The target is the N-acetyltransferase GCN5 from Paeniclostridium sordellii.

Target sequence: MESLFSCFDKFNAGNYIIRHINENDYEDIYSIYGDAEVMKYDIGNLLKSLDEAKNSIETIHRGILNKWFIRWAIIDKYTYEFIGTIAFHHFEFDKHKVQIGYNLKKSYWRRGIMSDVLKLTIDYLQSNSLLETIEASIDDENVASVKLVEKLGFKLSNRENNKLIFTKKLI

Starting nanobody (both chains are numbered sequentially): EVQLVESGGGLVQAGGSLRLFCAASGFTVSKYDMAWLRQAPGKRREWVALINHGFGTLYADSVKDRFTISRDNAKNTVSLQMNSLKPEDTAIYFCARIERGIISLWGQGTQVTVSS

Here is the predicted structure of the unmutated complex.
Amino acid sequence: MESLFSCFDKFNAGNYIIRHINENDYEDIYSIYGDAEVMKYDIGNLLKSLDEAKNSIETIHRGILNKWFIRWAIIDKYTYEFIGTIAFHHFEFDKHKVQIGYNLKKSYWRRGIMSDVLKLTIDYLQSNSLLETIEASIDDENVASVKLVEKLGFKLSNRENNKLIFTKKLI
Amino acid sequence: EVQLVESGGGLVQAGGSLRLFCAASGFTVSKYDMAWLRQAPGKRREWVALINHGFGTLYADSVKDRFTISRDNAKNTVSLQMNSLKPEDTAIYFCARIERGIISLWGQGTQVTVSS
């Protein structure tokens, strides 16, 4: 699992490129995490400025450097547009286990994009990182996300307050 | 209500010490990565210190070995011990909650002024 933090600058996921977020992505980070509809099921304040997006990129870089969490950019392979992010957090290195999170810009919803990206990203991780288990914690009202992970073979394994915990075993 | 409230700021002489506190309500700090950032007059907010949900800590080079971030899970607080303060440490200090690298909550800030 530690190899996730030192792996490629980018890799292909079908029609998408998965790459590290860099300092020039701050406008796209703001457009995602400053959008109330994208962030509907997340707790807390939206980003309120481009400077807050720059601060978040700094924390992303430091988190990756210290193996605390990962957030990668999802890029359209043909237009080069930044369309969303995928994250890995709450690493349990001794159990080869990680939690997954994701966001897309609103204009890219309901096109099967996140399903394709997640499937191919999980396949990549399974082949390259000795990952055994992936979990997702999803607001029980977020029906679209629940259906997405069920389609990808995740099974409901627990419930904590308003969060459904889905688990996918890769081995 | 979900919020962060900073306290403990004030005026202090160069070389002195000060301890800031960040009280969280509406969520459990131990489930999140937490940070202190600061904004000096005319400058952009910059990160100062990070603490992850597992007690790992990181510091900006400018404050390393002088500042210590810590968490008290029983009191649901994060604190910043600031030693050997310099005039360039003068700023508004903000507590922040971080979710997977994204800052998701800010406090109102507390003023620290370091006189020469």
């Amino acid at each position: 699992m530690e190899s996730l933090f030192s792996c490629f600058d980018k890799f292909n996921a079908g029609n998408y490129i998965i790459r590290h977020i860099n300092e020039n992505d701050y406008e796209d980070i703001y457009s995602i995490y400053g959008d109330a509809e994208v962030m509907k099921y997340d707790i807390g304040n939206l980003l309120k400025s481009l400077d807050e997006a720059k601060n978040s990129i700094e924390t992303i870089h430091r988190g990756i450097l210290n193996k605390w969490f990962i957030r990668w950019a999802i890029i359209d392979k043909y237009t080069y547009e930044f369309i969303g992010t995928i994250a890995f957090h709450h690493f349990e290195f001794d159990k080869h286990k990680v939690q997954i999170g994701y966001n897309l810009k609103k204009s890219y919803w309901r096109r099967g994009i996140m399903s394709d990206v997640l499937k191919l990203t999980i396949d990549y991780l399974q082949s390259n990182s000795l990952l055994e288990t992936i979990e997702a914690s999803i607001d029980d009202e977020n029906v679209a996300s629940v259906k997405l992970v069920e389609k990808l073979g995740f099974k409901l394994s627990n419930r904590e307050n308003n969060k459904l915990i889905f688990t996918k075993k890769l081995i | 209500e979900v919020q962060l409230v900073e306290s403990g700021g004030g005026l202090v002489q160069a070389g002195g010490s000060l301890r800031l506190f960040c009280a969280a309500s509406g969520f459990t700090v131990s489930k999140y990565d937490m940070a202190w950032l600061r904004q000096a007059p005319g400058k952009r907010r910059e990160w100062v210190a990070l603490i992850n949900h597992g007690f790992g800590t990181l510091y900006a080079d400018s404050v390393k070995d002088r500042f210590t971030i810590s968490r008290d899970n029983a009191k649901n607080t994060v604190s910043l011990q600031m030693n050997s303060l310099k005039p360039e440490d003068t700023a508004i200090y903000f507590c922040a909650r971080i979710e997977r690298g994204i800052i998701s909550l800010w406090g109102q800030g507390t003023q620290v002024t370091v006189s020469s």

Nothing here is measured in a lab: the structures and the effects of the edits are all computed predictions.

The first design combines R97Y and G101L in the binder's CDR3. Arg97 rests against target Ile43 and hydrogen-bonds to its backbone, while Gly101 just grazes target Ser56, Thr59, Ile60 and Phe69. The pair seems to hurt predicted binding badly and is dropped. The binder can no longer be placed reliably, so there are no contacts to show which edit is responsible.

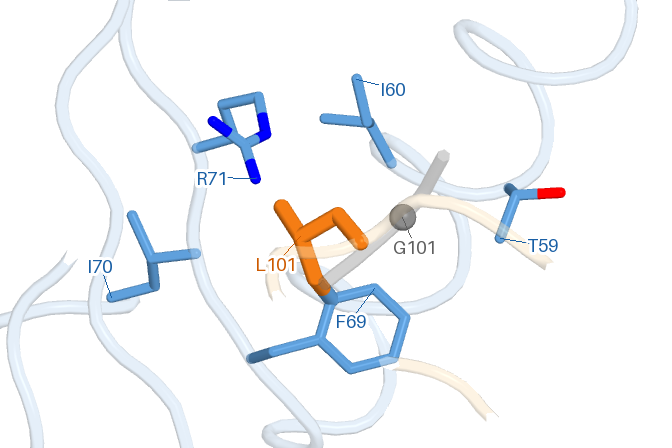
G101L near target Thr59, Ile60 and Phe69, with the old residue gray, the new one orange and the target's residues blue. Each close-up shows one of several predicted models, with close polar atoms joined by dashes; the text goes by what most predictions agree on, which may be fewer bonds.

Next come K31D in CDR1 and R100V in CDR3. Lys31 brushes target His90. Arg100 forms a salt bridge with target Asp42, lies against Ala87 and His89, and makes a backbone hydrogen bond to the like-charged Arg71. This variant's predicted affinity rises far above the start, and both edits are kept. Asp31 has no stable contact, while Val100 keeps the backbone bond and nestles against target Phe69, Arg71 and His89. Relief of repulsion from Arg71 may outweigh the lost salt bridge, though neither edit is tested alone.

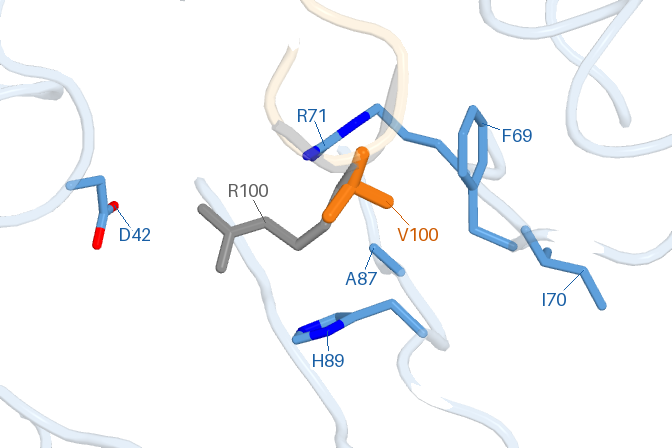
R100V among target Asp42, Phe69, Arg71 and His89.

The binder is then altered by L58K, at a CDR2 leucine touching target Arg62, Asn66 and Trp68. Its modelled grip loosens, so leucine stays. Lys58 still reaches Asn66 and Trp68 but loses Arg62, plausibly because the positive charges repel.

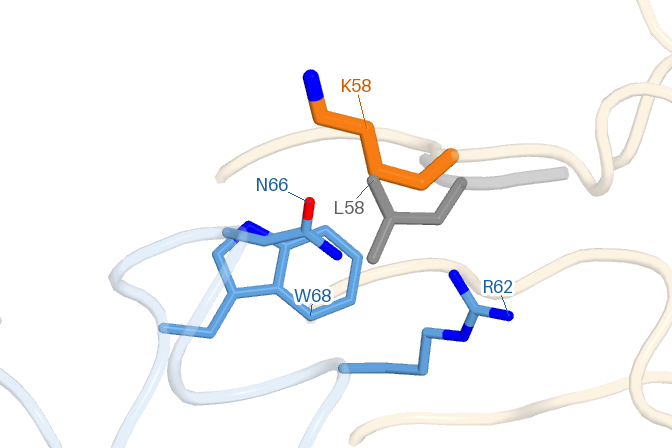
L58K beside target Arg62, Asn66 and Trp68.

G101P replaces the glycine lying close to target Ser56, Thr59, Ile60 and Phe69. It appears to damage predicted binding severely and is discarded. No dependable binding geometry emerges. Proline adds bulk, restricts the backbone and removes its amide hydrogen, any of which could disturb this loop.

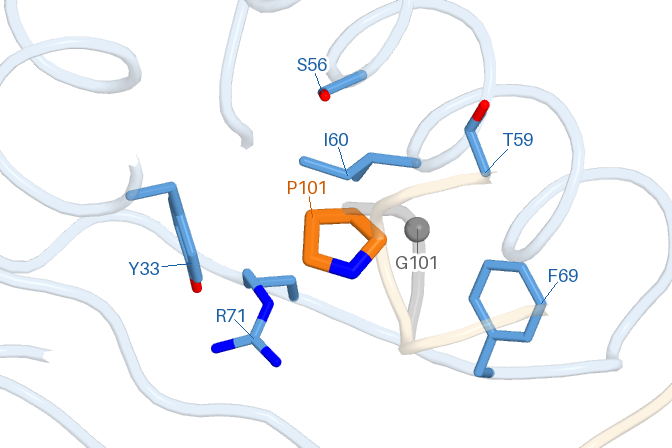
G101P with target Ser56, Thr59, Ile60 and Phe69.

R97K changes an arginine that now only skims target Gly44 and Asn45. Predicted affinity stays about level with the best design so far, and the edit is not kept. Lys97 hydrogen-bonds to the backbone of target Ile43, which binder Val2 also touches, but these contacts bring no evident benefit.

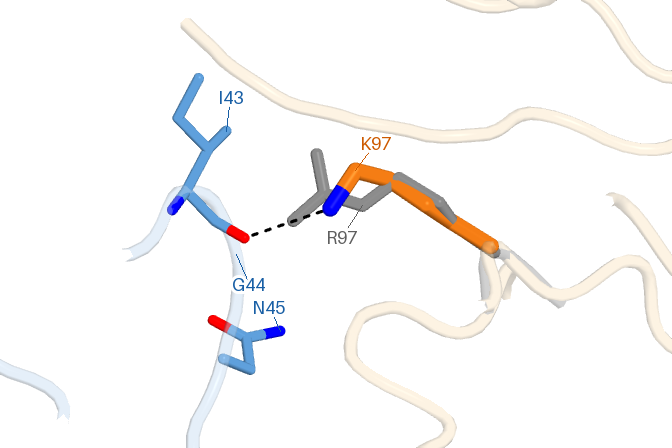
R97K next to target Ile43, Gly44 and Asn45.

With S104G, CDR3 loses a serine in faint contact with target Asn45. The computed grip tightens, and the edit is carried forward. Gly104 makes backbone hydrogen bonds to target Asn45 and Lys48. Binder Asp33 and Ile98 gain contact with target Phe69, and binder Arg97 pairs with target Asp42, although some packing against target Asn55 and Ser56 goes. Glycine's flexibility probably lets the loop settle differently.

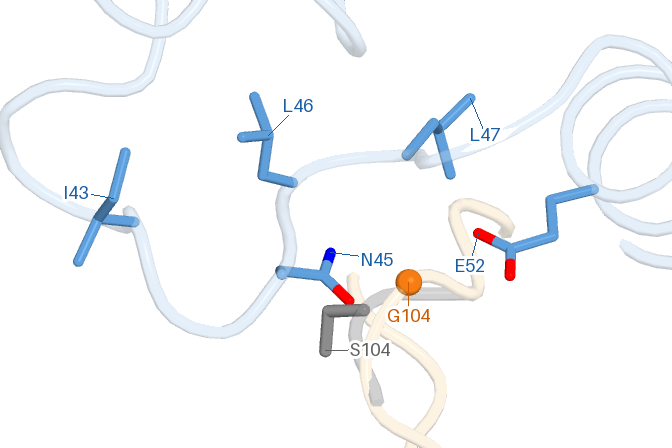
S104G near target Asn45, Leu46 and Leu47.

L58D replaces the leucine resting on target Asn66 and Trp68. It looks helpful to predicted binding and is kept. Asp58 retains both contacts, adding a salt bridge to target Arg62 and a hydrogen bond to Asn66. Elsewhere, the backbone of binder Gly101 gains a hydrogen bond to target Thr59. Since lysine at 58 has the opposite effect, complementing the charge of Arg62 is the likely reason.

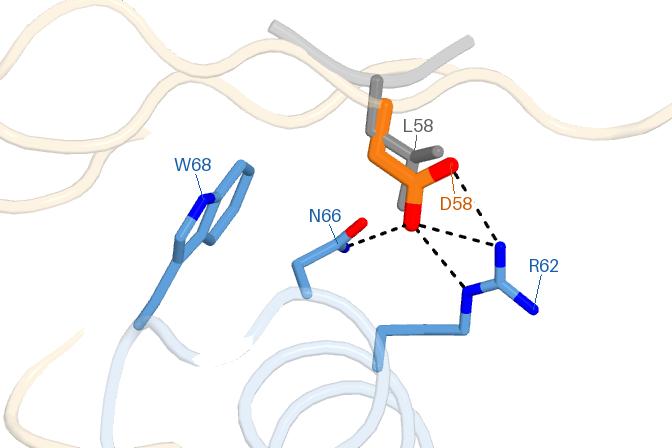
L58D with target Arg62, Asn66 and Trp68.

The next design pairs G101I with L105W. Gly101 has its backbone bond to target Thr59, and Leu105 hardly reaches target Gly44 and Asn45. Expected affinity sinks far below the best design so far, and both edits are dropped. Ile101 presses on target Ile60, Phe69 and Arg71 without the Thr59 bond, while Trp105 hydrogen-bonds to the Gly44 backbone. Binder Arg45 also loses its bond to target Asn55. Crowding at 101 is plausible, but the tryptophan may contribute.

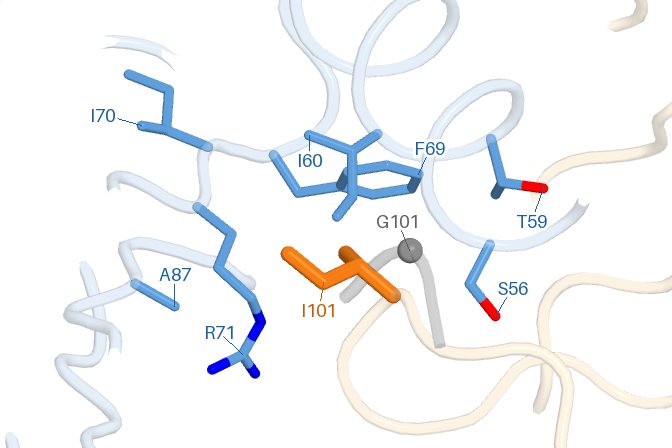
G101I among target Thr59, Ile60, Phe69 and Arg71.

L50I and I103L swap isomers at two positions. Leu50 lies on target Arg62 and Trp68, while Ile103 touches target Thr59 and makes a backbone hydrogen bond to Ser56. The modelled hold is essentially unchanged, and neither edit is kept. Those contacts all survive, and Leu103 adds packing against target Asn55 and Ser56. Both sites seem to accept either hydrophobic shape.

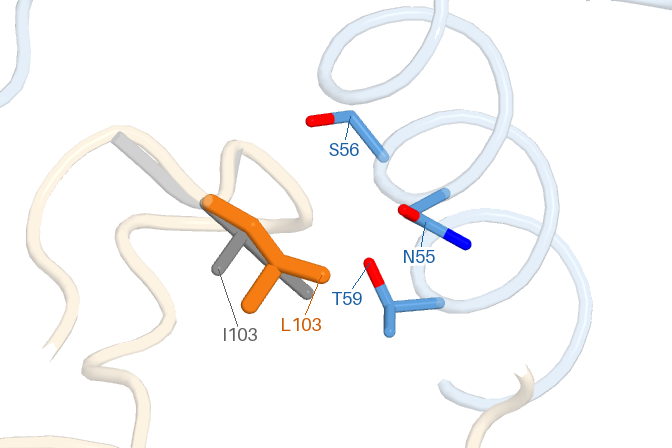
I103L beside target Asn55, Ser56 and Thr59.

I102Q puts an amide where isoleucine sits against target Tyr33, Leu47 and Arg71. This seems to weaken predicted binding, so isoleucine stays. Gln102 keeps Tyr33 and hydrogen-bonds to the backbone of target Asn45, but gives up Leu47 and Arg71. The new bond probably cannot repay the lost nonpolar packing.

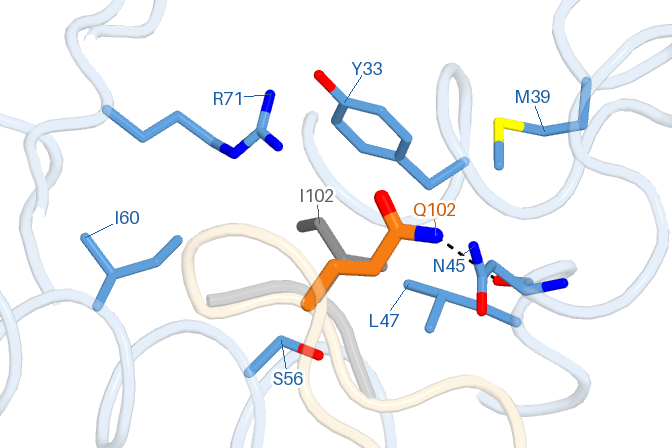
I102Q with target Tyr33, Asn45, Leu47 and Arg71.

D58N neutralizes the aspartate that pairs with target Arg62, hydrogen-bonds to Asn66 and touches Trp68. Computed affinity falls below the best design so far, and aspartate is retained. Asn58 hydrogen-bonds to both Arg62 and Asn66, but the salt bridge and Trp68 contact are gone. Because the two side chains are nearly the same size, this supports a role for the charge itself.

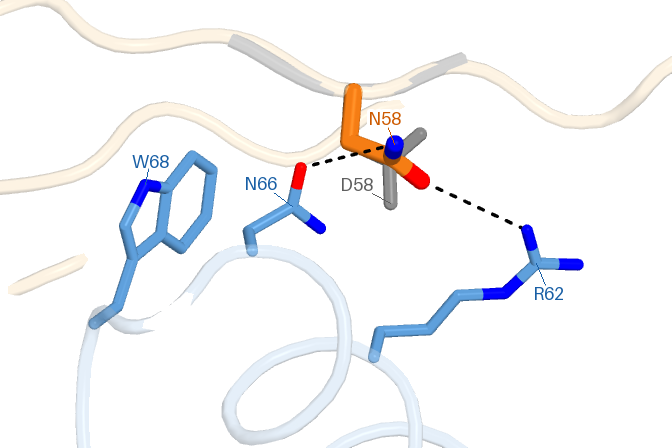
D58N near target Arg62, Asn66 and Trp68.

V100Q alters the valine lying against target Phe69, Arg71 and His89. The predicted grip remains much as it was, and valine stays. Gln100 touches target Phe69, Ala87 and His89 and preserves the backbone bond to Arg71. Apparently this site can take a polar, uncharged side chain as well as a small hydrophobic one.

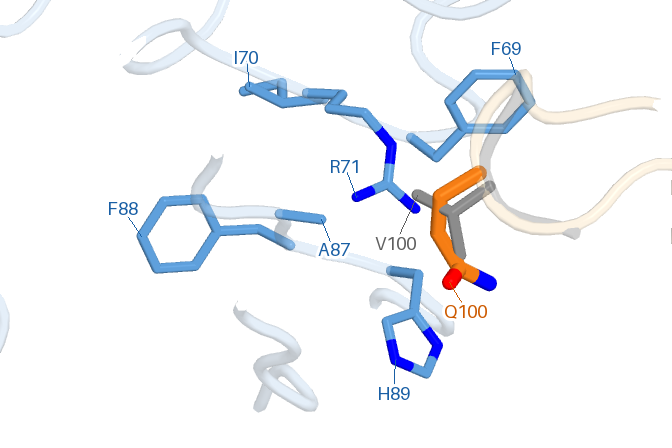
V100Q among target Phe69, Arg71, Ala87 and His89.

R97H and G101D come together. Arg97 is at this point only loosely in touch with target Asp42 and Asn45, and Gly101 bonds to target Thr59. The pair looks very harmful to predicted binding and is discarded. His97 meets target Ile43, while Asp101 contacts target Ile60 and Phe69 and forms a salt bridge with Arg71. However, the Thr59 bond goes, as does binder Val100's packing against Phe69 and Arg71. Even a charge-matched side chain at 101 may displace its neighbor, though His97 cannot be cleared of blame.

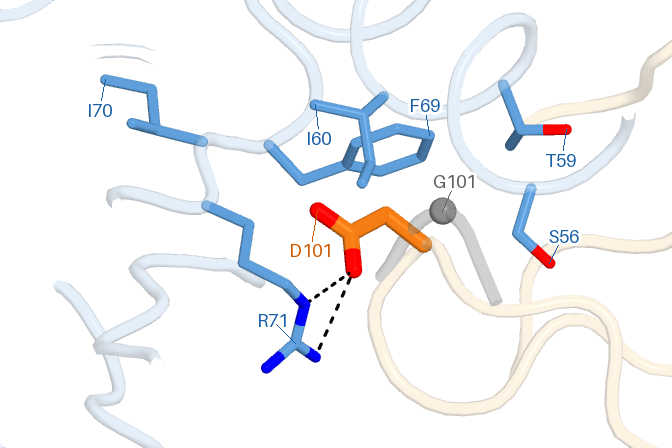
G101D with target Thr59, Ile60, Phe69 and Arg71.

Another design carries D31P and E99Y. Asp31 grazes target His90, while Glu99 rests on target Asn45, close to the like-charged Asp42. Affinity is predicted to roughly match the best design so far, and neither edit is adopted. Pro31 makes a backbone hydrogen bond to His90, and Tyr99 keeps the Asn45 contact. Removing the charge brings no visible gain in this pairing, so that repulsion may be minor.

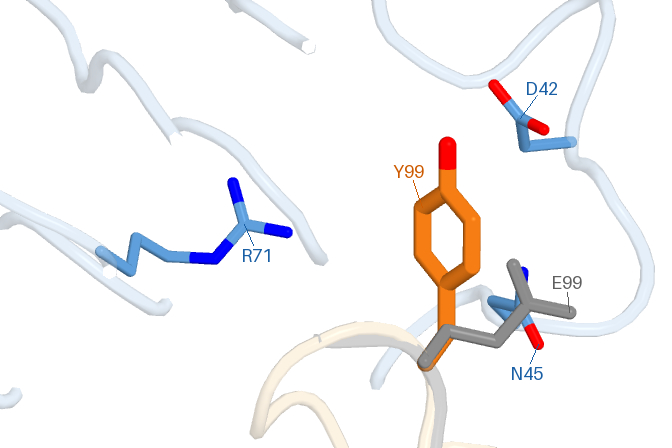
E99Y beside target Asp42, Asn45 and Arg71.

I51P and E99L change a CDR2 isoleucine that scarcely meets target Trp68 and the same glutamate by target Asp42 and Asn45. The modelled grip slackens, and both are dropped. Pro51 remains marginal to the interface, and Leu99 touches Asp42 and Asn45. Binder Gly101 loses its bond to target Thr59, and binder Ile98 leaves target Phe69. Proline may distort CDR2, but the contacts do not separate the two edits.

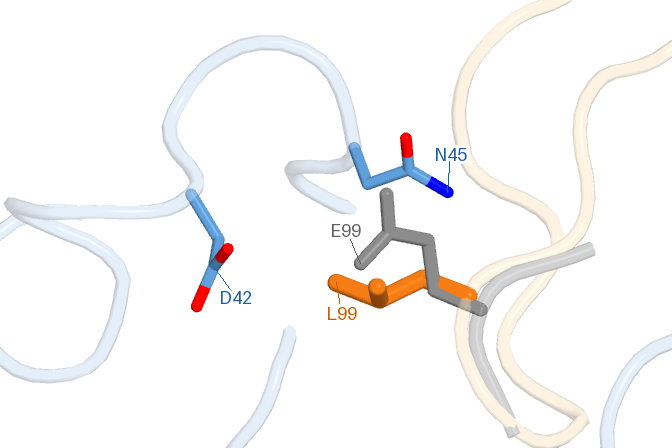
E99L next to target Asp42 and Asn45.

G101K puts a long, positive side chain on the residue whose backbone bonds to target Thr59. It appears to cost a great deal of predicted binding, and glycine stays. No trustworthy pose results. Repulsion from target Arg71 could contribute, but lack of room or a need for glycine's flexibility better fits all the replacements tried here.

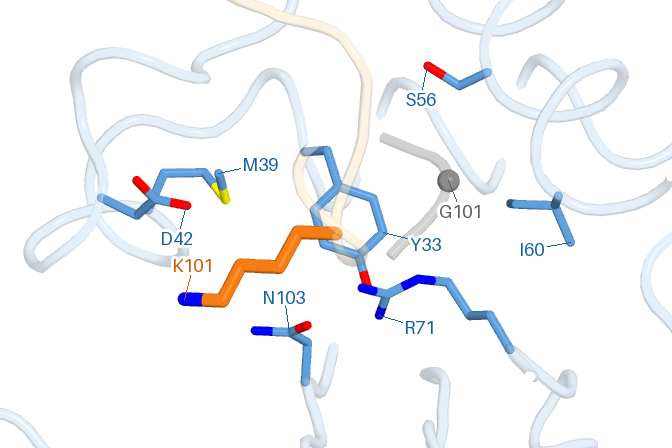
G101K laid onto the earlier design's pose, near target Tyr33, Asp42, Ile60 and Arg71.

The best design overall carries K31D, L58D, R100V and S104G. It is predicted to bind far better than the start, with a confidently modelled interface.

Final sequence: EVQLVESGGGLVQAGGSLRLFCAASGFTVSDYDMAWLRQAPGKRREWVALINHGFGTDYADSVKDRFTISRDNAKNTVSLQMNSLKPEDTAIYFCARIEVGIIGLWGQGTQVTVSS

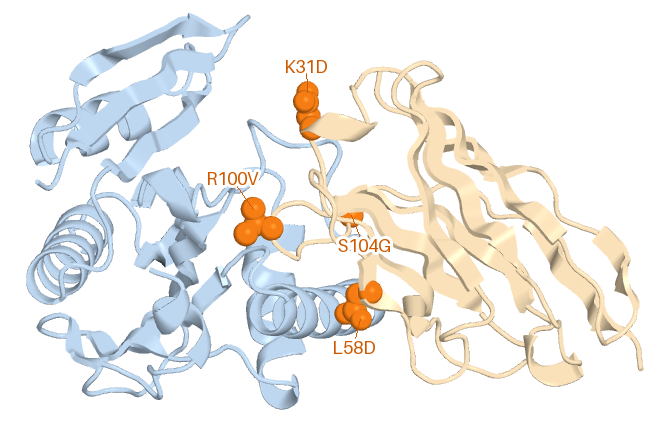
The whole final complex, with the target pale blue, the binder pale orange and the side chains that differ from the start as orange spheres.

Against this target, the predictions favor a CDR3 that fits closely and bonds through its backbone. That means an uncharged valine or glutamine at 100 beside target Arg71, hydrophobic Ile102 against target Tyr33 and Leu47, isoleucine or leucine at 103 by target Ser56 and Thr59, and glycine at both 101 and 104.

In CDR2, they favor a negative Asp58 facing target Arg62 and Asn66, with leucine or isoleucine at 50 on target Trp68. Framework contacts also appear, including binder Arg44 with target Glu58, binder Trp47 with target Arg62, and binder Trp106 with target Glu52 and Asn55, but no edit tests them. Binder positions 31, 97 and 99 each tolerate at least one alternative.

The predictions disfavor lysine or loss of the charge at 58, glutamine at 102 and, above all, replacing Gly101. Every design that does so is computed to be far worse, even when the new side chain makes attractive-looking contacts.